Side-chain swaps in a minibinder against 6-carboxy-5,6,7,8-tetrahydropterin synthase

Target, 6-carboxy-5,6,7,8-tetrahydropterin synthase: MEMITCTRRVQFCAGHRVLRHEGKCAHPHGHNYVALFTATTDALDDVGRVIDFSVLKDKLGGWIEKNWDHGFIYFDEDEDMRNIFTEGAIDRWKAFAMPSNPTAENMAHFLLHEVAPFVLAGSGVKVIEVRLWETENCYATARLESCGLIPVE

Starting binder: NQANGGVTREEAEELLEEVKEIAEEASEFIEPYQEAKKAFENGNYLAVAVIAVLTFFDFEEYLENQ

Structure prediction before any mutation:
């Protein structure tokens, strides 16, 4: 059985900070990220699509634009970062507290398991893979387990 | 504390100067500079670093749109 998928690319930039070794802190820094969302559906629409690519852009890209793009992403247990944003020291800037260290792996996992189901609820379309490029050379992938034939690529 | 999440005063001062140069280039960035300067004066060097990172991204976008 063939699985038909489509992939939408979403670009954004964000700063982040990762807690290391018993709370030892890395310096804040940022990346120009590229997220690739691979979606599927049980039935193609009446013109033969998984979904209109513009809808993927609006839903997935819209969430990223609102929550991550040009913002700062930190682990919600990173007390120093939490204090900066919750105490009003940095007031004009977008911040997002993640439930895990904001590594590329954890960010891809969060997009796959939390964001995509939320923004696509009721659409009949499911994101089955997120590939998140952190640099032009490095990416992390979060993928749902396949239950059948897997598309090439 | 001057060792704000590993960001030293010297590192923060350098970043503040970079943000100042950006604000001199484009008035849109005067407010980010004022926020970074206030954070620096309060000894919050981690906040200076965060503001700098975010300002650099906004400035890159500004330059692309010129």
């Amino acid at each position: 059985m063939e699985m038909i998928t489509c992939t939408r690319r979403v670009q954004f930039c964000a700063g982040h900070r990762v807690l290391r070794h018993e709370g030892k802190c890395a310096h804040p820094h940022g990346h120009n990220y590229v997220a690739l969302f691979t979606a599927t559906t049980d039935a193609l629409d009446d013109v033969g699509r998984v979904i209109d690519f513009s809808v993927l852009k609006d839903k997935l890209g819209g969430w990223i634009e609102k929550n991550w793009d040009h913002g700062f992403i930190y682990f919600d247990e990173d007390e120093d970062m939490r204090n900066i944003f919750t105490e009003g020291a940095i007031d004009r800037w977008k911040a997002f507290a993640m439930p895990s260290n904001p590594t590329a792996e954890n960010m891809a996992h969060f997009l796959l398991h939390e964001v995509a189901p939320f923004v696509l609820a009721g659409s009949g379309v499911k994101v089955i893979e997120v590939r998140l490029w952190e640099t032009e050379n490095c990416y992390a992938t979060a993928r749902l387990e396949s239950c059948g034939l897997i598309p090439v690529e | 504390n001057q060792a704000n999440g590993g960001v030293t005063r010297e590192e923060a001062e350098e970043l503040l100067e970079e943000v100042k140069e950006i604000a001199e280039e484009a008035s849109e960035f005067i407010e980010p500079y004022q926020e970074a300067k206030k954070a620096f004066e309060n000894g919050n060097y981690l906040a200076v670093a965060v503001i700098a990172v975010l300002t650099f991204f906004d400035f890159e976008e500004y330059l692309e749109n010129q």

All complexes are computed models, so the binding outcomes are predictions rather than measurements.

The first variant makes two swaps in binder helix 3: Ala49Val, against target Pro28, and Leu54Val, against target Gly71, Phe72 and Trp93. In this model, the pair appears to leave the binder far worse at binding. Val49 keeps its contact, but Val54 no longer reaches Gly71. A shorter side chain may underfill this site, though neither swap is isolated.

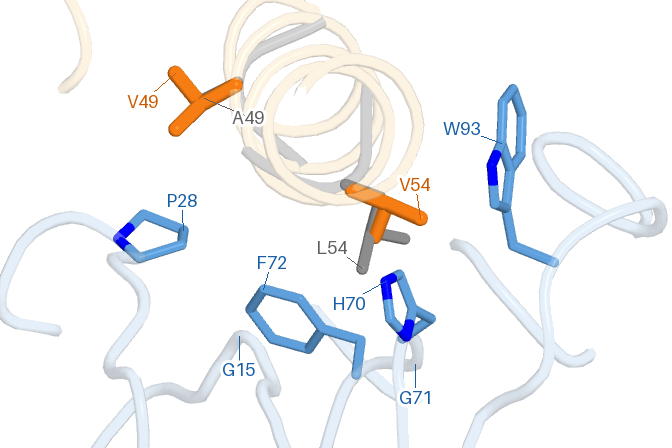
Leu54Val and Ala49Val near target Pro28, Gly71, Phe72 and Trp93, with old side chains gray, new ones orange and target residues blue. Each close-up shows one of several predicted models, with close polar atoms joined by dashes; the description keeps to bonds found in a majority of the models.

Val53Ile and Glu60Gln also alter helix 3, where Val53 rests on target His29 and Glu60 grazes target Asn32. It would seem that they leave predicted affinity higher, and this variant becomes the reference (the design to beat). Ile53 spans target His29 and Pro28, while binder Ala49 and Val50 lose their packing on Pro28. Gln60 still only grazes Asn32. Either the added methyl group or the removed charge could help.

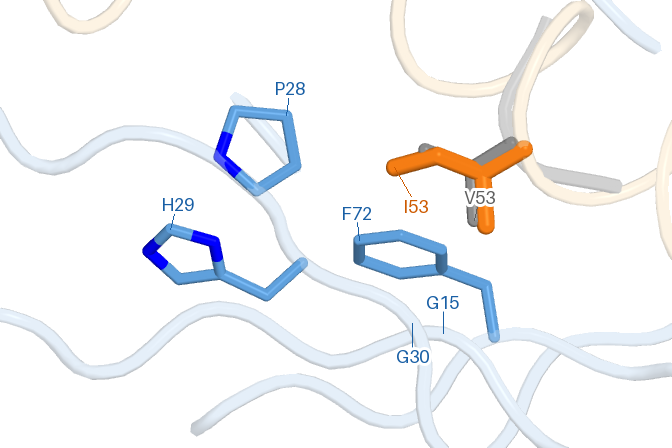
Val53Ile beside target Pro28 and His29.

Ile51Val shortens a helix 3 residue lying on target Ile90 and Trp93, and Glu61Ile replaces one that brushes target His70. Under this variant, interaction is predicted to be disfavoured. Ile61 packs against His70, but Val51 loses Ile90 and scarcely reaches Trp93. Lost hydrophobic packing is a plausible cost, although the swap at 61 may contribute.

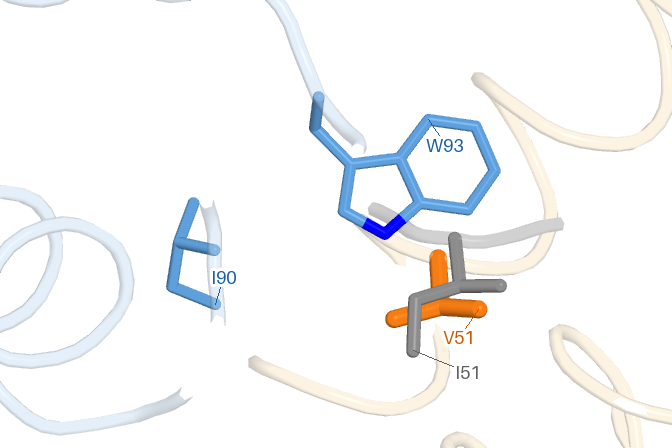
Ile51Val beside target Ile90 and Trp93.

Glu11Ser changes a helix 1 residue that hydrogen-bonds to target His27. In this model, the binder appears no better or worse at binding. Ser11 makes no lasting contact, suggesting that the bond adds little.

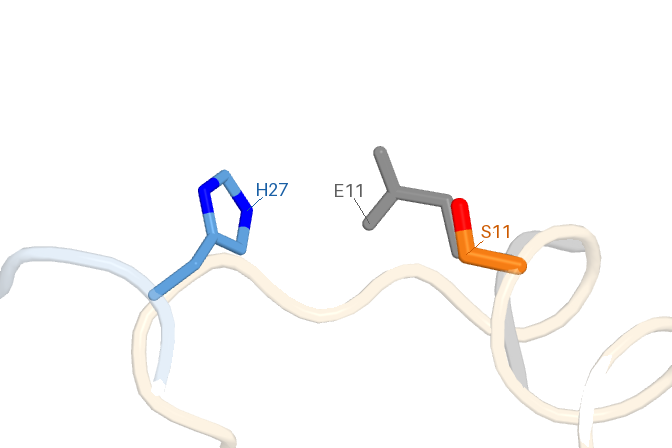
Glu11Ser near target His27.

Glu31Lys reverses a helix 2 charge in marginal contact with target Arg92, while Ala49Gln enlarges a residue just touching target Pro28. Predicted affinity would seem to be lower. Gln49 packs on Pro28 and hydrogen-bonds to its backbone, and Lys31 stays marginal. Repulsion from Arg92 or crowding at 49 might outweigh the new bond.

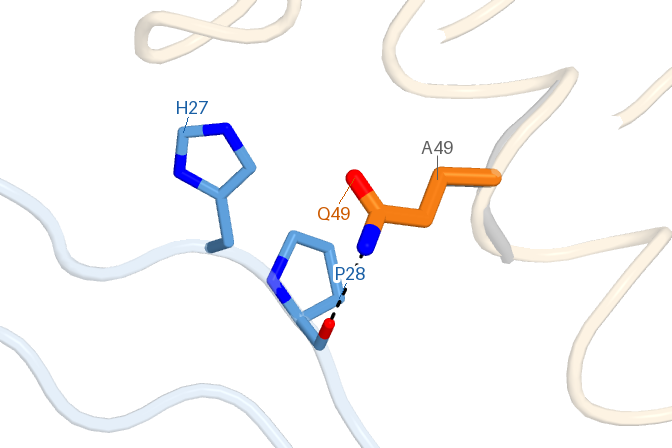
Ala49Gln beside target His27 and Pro28.

Leu54Phe alone changes the leucine seated on target Gly71, Phe72 and Trp93. Under this variant, interaction is predicted to be strongly disfavoured. Phe54 keeps those partners and adds target His70, but binder Pro32 and Glu35 lose contacts with target Arg92 and Trp93, respectively. The ring may displace helix 2. Together with the valine variant, this suggests a site closely fitted to leucine.

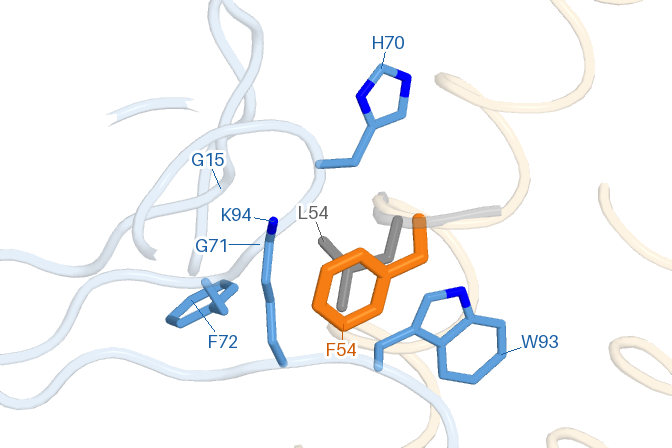
Leu54Phe among target His70, Gly71, Phe72 and Trp93.

Glu61Asp shortens the acid that brushes target His70. In this model, binding appears unchanged, and the reference stands. Asp61 both hydrogen-bonds to and packs against His70, possibly gaining little because water competes for such polar contacts.

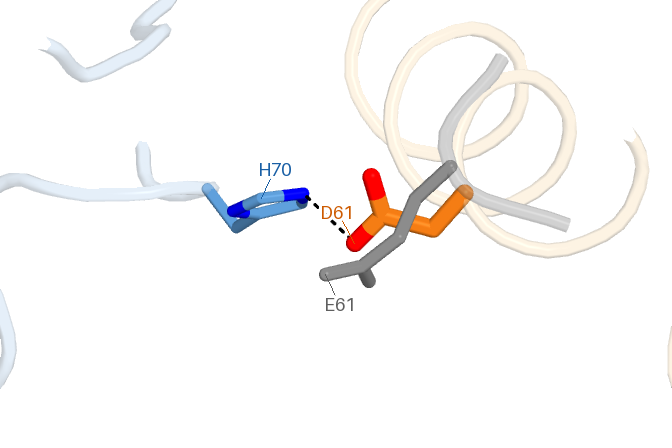
Glu61Asp beside target His70.

The next variant combines Leu15Ala, at a helix 1 position with no stable target contact, and Phe57Leu, whose helix 3 ring lies on target Cys13, Ala14, Gly30 and His31. It would seem that predicted affinity rises, and both swaps enter the reference. Ala15 remains out of contact, and Leu57 keeps only Cys13 and Ala14. Binder Val50 gains target Pro28 and Ile84, while binder Ala47 trades Ile84 for Ile90. The smaller residue may let helix 3 settle better, though Ala15 could act through the binder's fold.

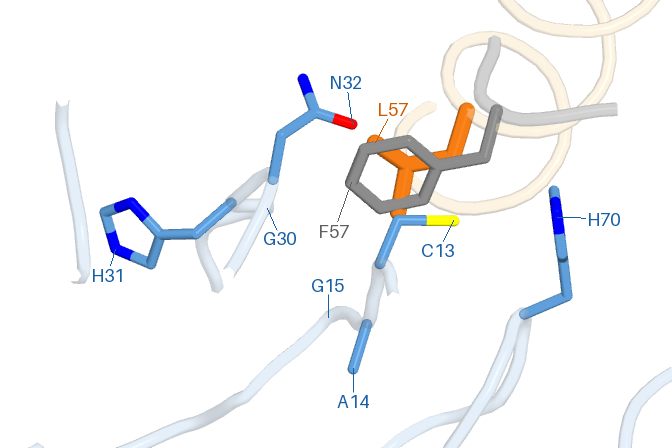
Phe57Leu near target Cys13, Ala14, Gly30 and His31.

Glu31Gln neutralises a residue that, in the new reference, forms a salt bridge with target Arg92. Under this variant, interaction is expected to be unaffected. Gln31 hydrogen-bonds to the same arginine, so a neutral polar partner seems sufficient.

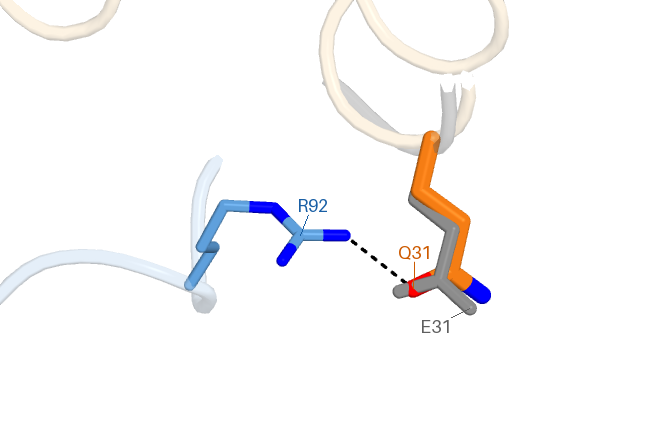
Glu31Gln beside target Arg92.

Glu35Ala removes a helix 2 acid that pairs with target Arg92 but sits near target Asp91. It comes with Leu46Gln, at a helix 3 residue packed on target Pro28, Asp80, Met81 and Ile84. In this model, the binder appears to bind about as well as the reference. Ala35 only skims target Ile90, while Gln46 keeps Met81 and hydrogen-bonds to target Arg17 and Asp80. New polar bonds and relief of repulsion may offset the lost packing and salt bridge.

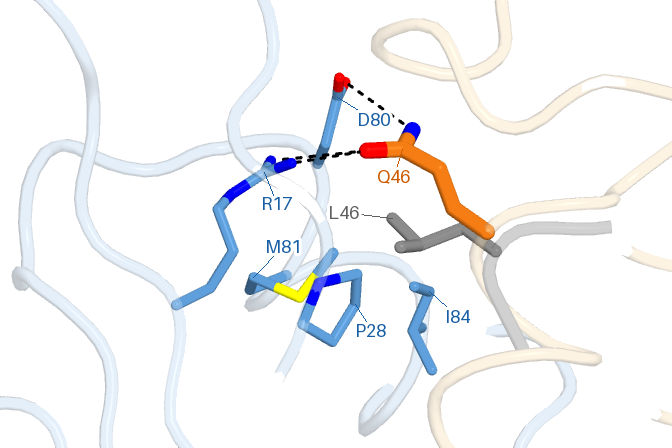
Leu46Gln among target Arg17, Pro28, Asp80, Met81 and Ile84.

Asn44Gln lengthens a loop residue lightly touching target Ile84 and Ala89, and Leu57Ile moves the branch point of the side chain on target Cys13 and Ala14. Predicted affinity would seem to fall. Gln44 has no lasting contact and Ile57 adds target His70, while the Ala47 and Val50 contacts with target Ile90 and Ile84 disappear. Either swap may shift helix 3.

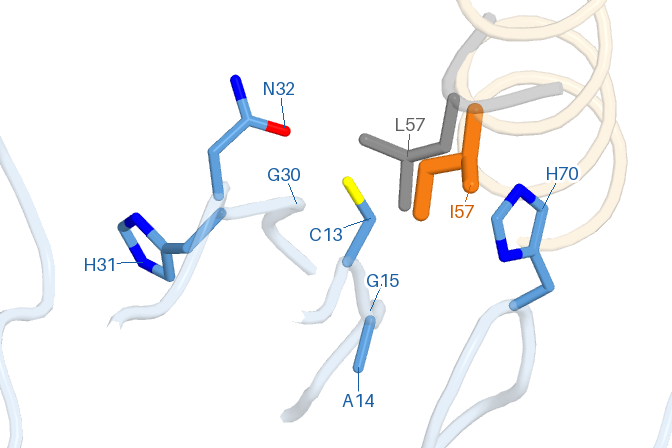
Leu57Ile near target Cys13, Ala14 and His70.

Asn44Arg and Leu57Met replace the same two residues. Under this variant, interaction is predicted to be disfavoured. Arg44 finds no steady partner, and Met57 adds packing and a backbone hydrogen bond with target His70. Ala47 and Val50 lose the same contacts as before, though they gain target Ile84 and Phe85, respectively. A shifted helix again seems possible, but positions 44 and 57 cannot be separated.

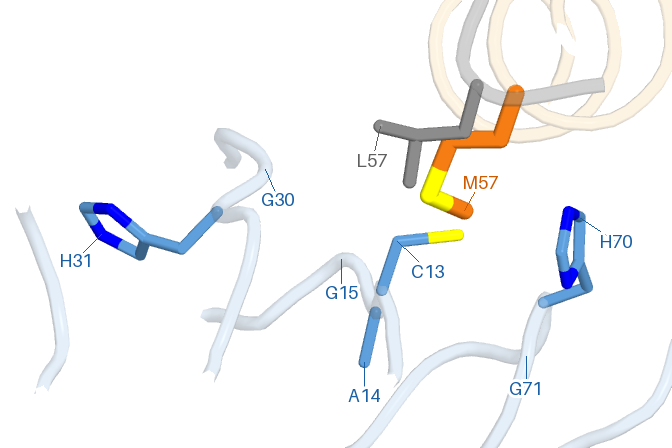
Leu57Met near target Cys13, Ala14 and His70.

Glu11Lys and Glu31Gln replace the acids bonded to target His27 and Arg92. In this model, they appear to make no difference to binding. Lys11 loses contact and Gln31 keeps a hydrogen bond to Arg92, consistent with neither charge being essential.

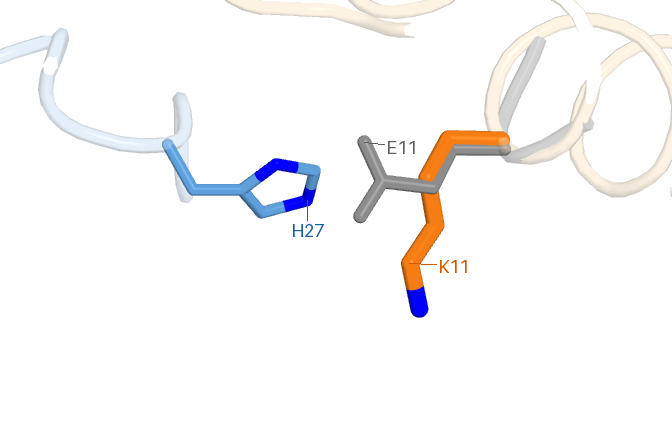
Glu11Lys near target His27.

Glu31Tyr and Ile53Trp put aromatic rings in place of the acid paired with target Arg92 and the isoleucine on target Pro28 and His29. Predicted affinity would seem to be far lower, although the model cannot place this binder reliably. New contacts are therefore unknown. Tryptophan may be too bulky for the site, but the tyrosine could also be responsible.

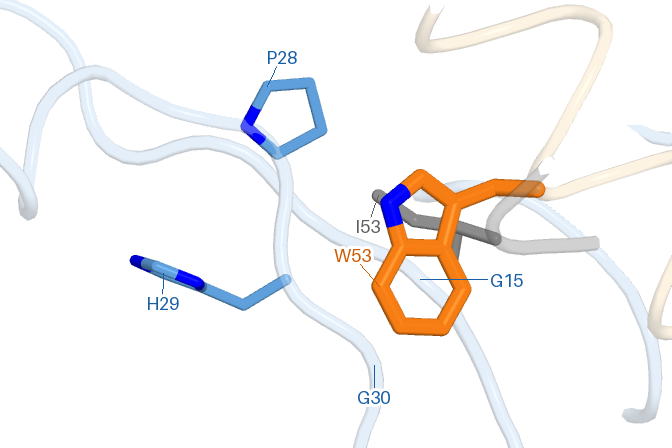
Ile53Trp near target Pro28 and His29.

Ala3Val changes a residue in the binder's N-terminal loop that grazes target Asp80. Under this variant, interaction is predicted to be favoured, and it becomes the reference. Val3 grazes target Lys24 instead, and binder Glu61 loses a hydrogen bond to target His70. These contacts do not explain the gain.

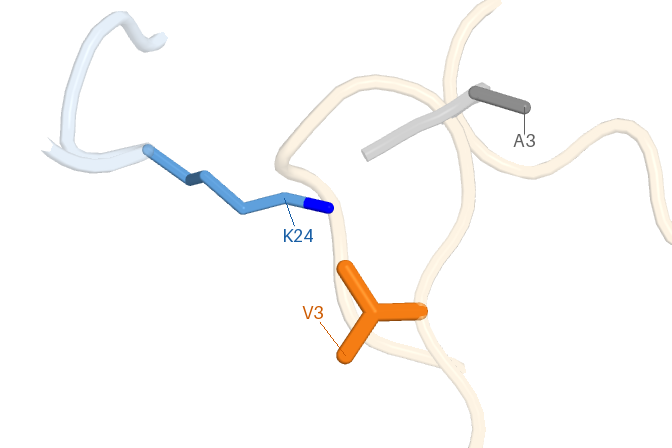
Ala3Val near target Lys24, with the old binder laid onto the new pose.

Glu61Arg reverses the charge of the residue still packed against target His70. In this model, the binder appears far worse at binding. Arg61 retains that packing, while binder Val50 loses target Ile84. Since aspartate is tolerated, positive charge or greater length probably suits this position poorly.

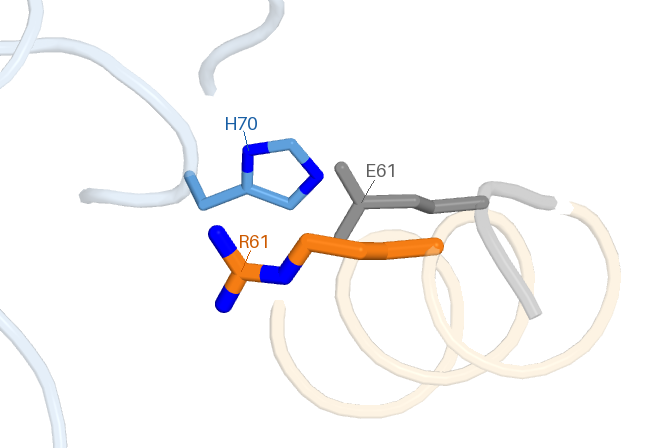
Glu61Arg beside target His70.

The best design carries Ala3Val, Leu15Ala, Val53Ile, Phe57Leu and Glu60Gln. It is predicted to bind far better than the start, through a confidently modelled interface.

Final binder: NQVNGGVTREEAEEALEEVKEIAEEASEFIEPYQEAKKAFENGNYLAVAVIAILTFLDFQEYLENQ

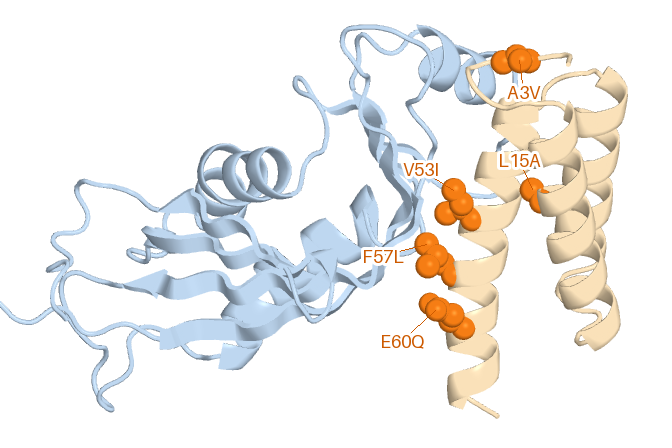
The final complex, with the target pale blue, the binder pale orange and side chains that differ from the start as orange spheres.

The predictions favour a binder whose helix 3 presents closely fitted aliphatic side chains. Leu46, Ala47 and Val50 cover the target patch around Pro28, Met81, Ile84 and Ile90. Ile51 lies on target Ile90 and Trp93, Ile53 on Pro28 and His29, Leu54 on Gly71, Phe72 and Trp93, and Leu57 on Cys13 and Ala14. Helix 2 adds Pro32 against target Arg92 and Trp93. Polar support comes from binder Glu31 and Glu35 at target Arg92, Asp58 at His70 and Trp93, Gln60 at Asn32, and the Gly5 backbone at Arg17.

Binder positions 11 and 31 tolerate neutral polar residues, as do 35 and 46 the combined alanine and glutamine swaps. The predictions favour valine over alanine at 3 and an acid at 61, and weigh most clearly against Phe54 and Arg61. Paired swaps also caution against valine at 51 or 54, enlarging 44 or 49, lysine or tyrosine at 31, tryptophan at 53, and isoleucine or methionine at 57. In these models, side-chain fit appears to matter more than added contacts.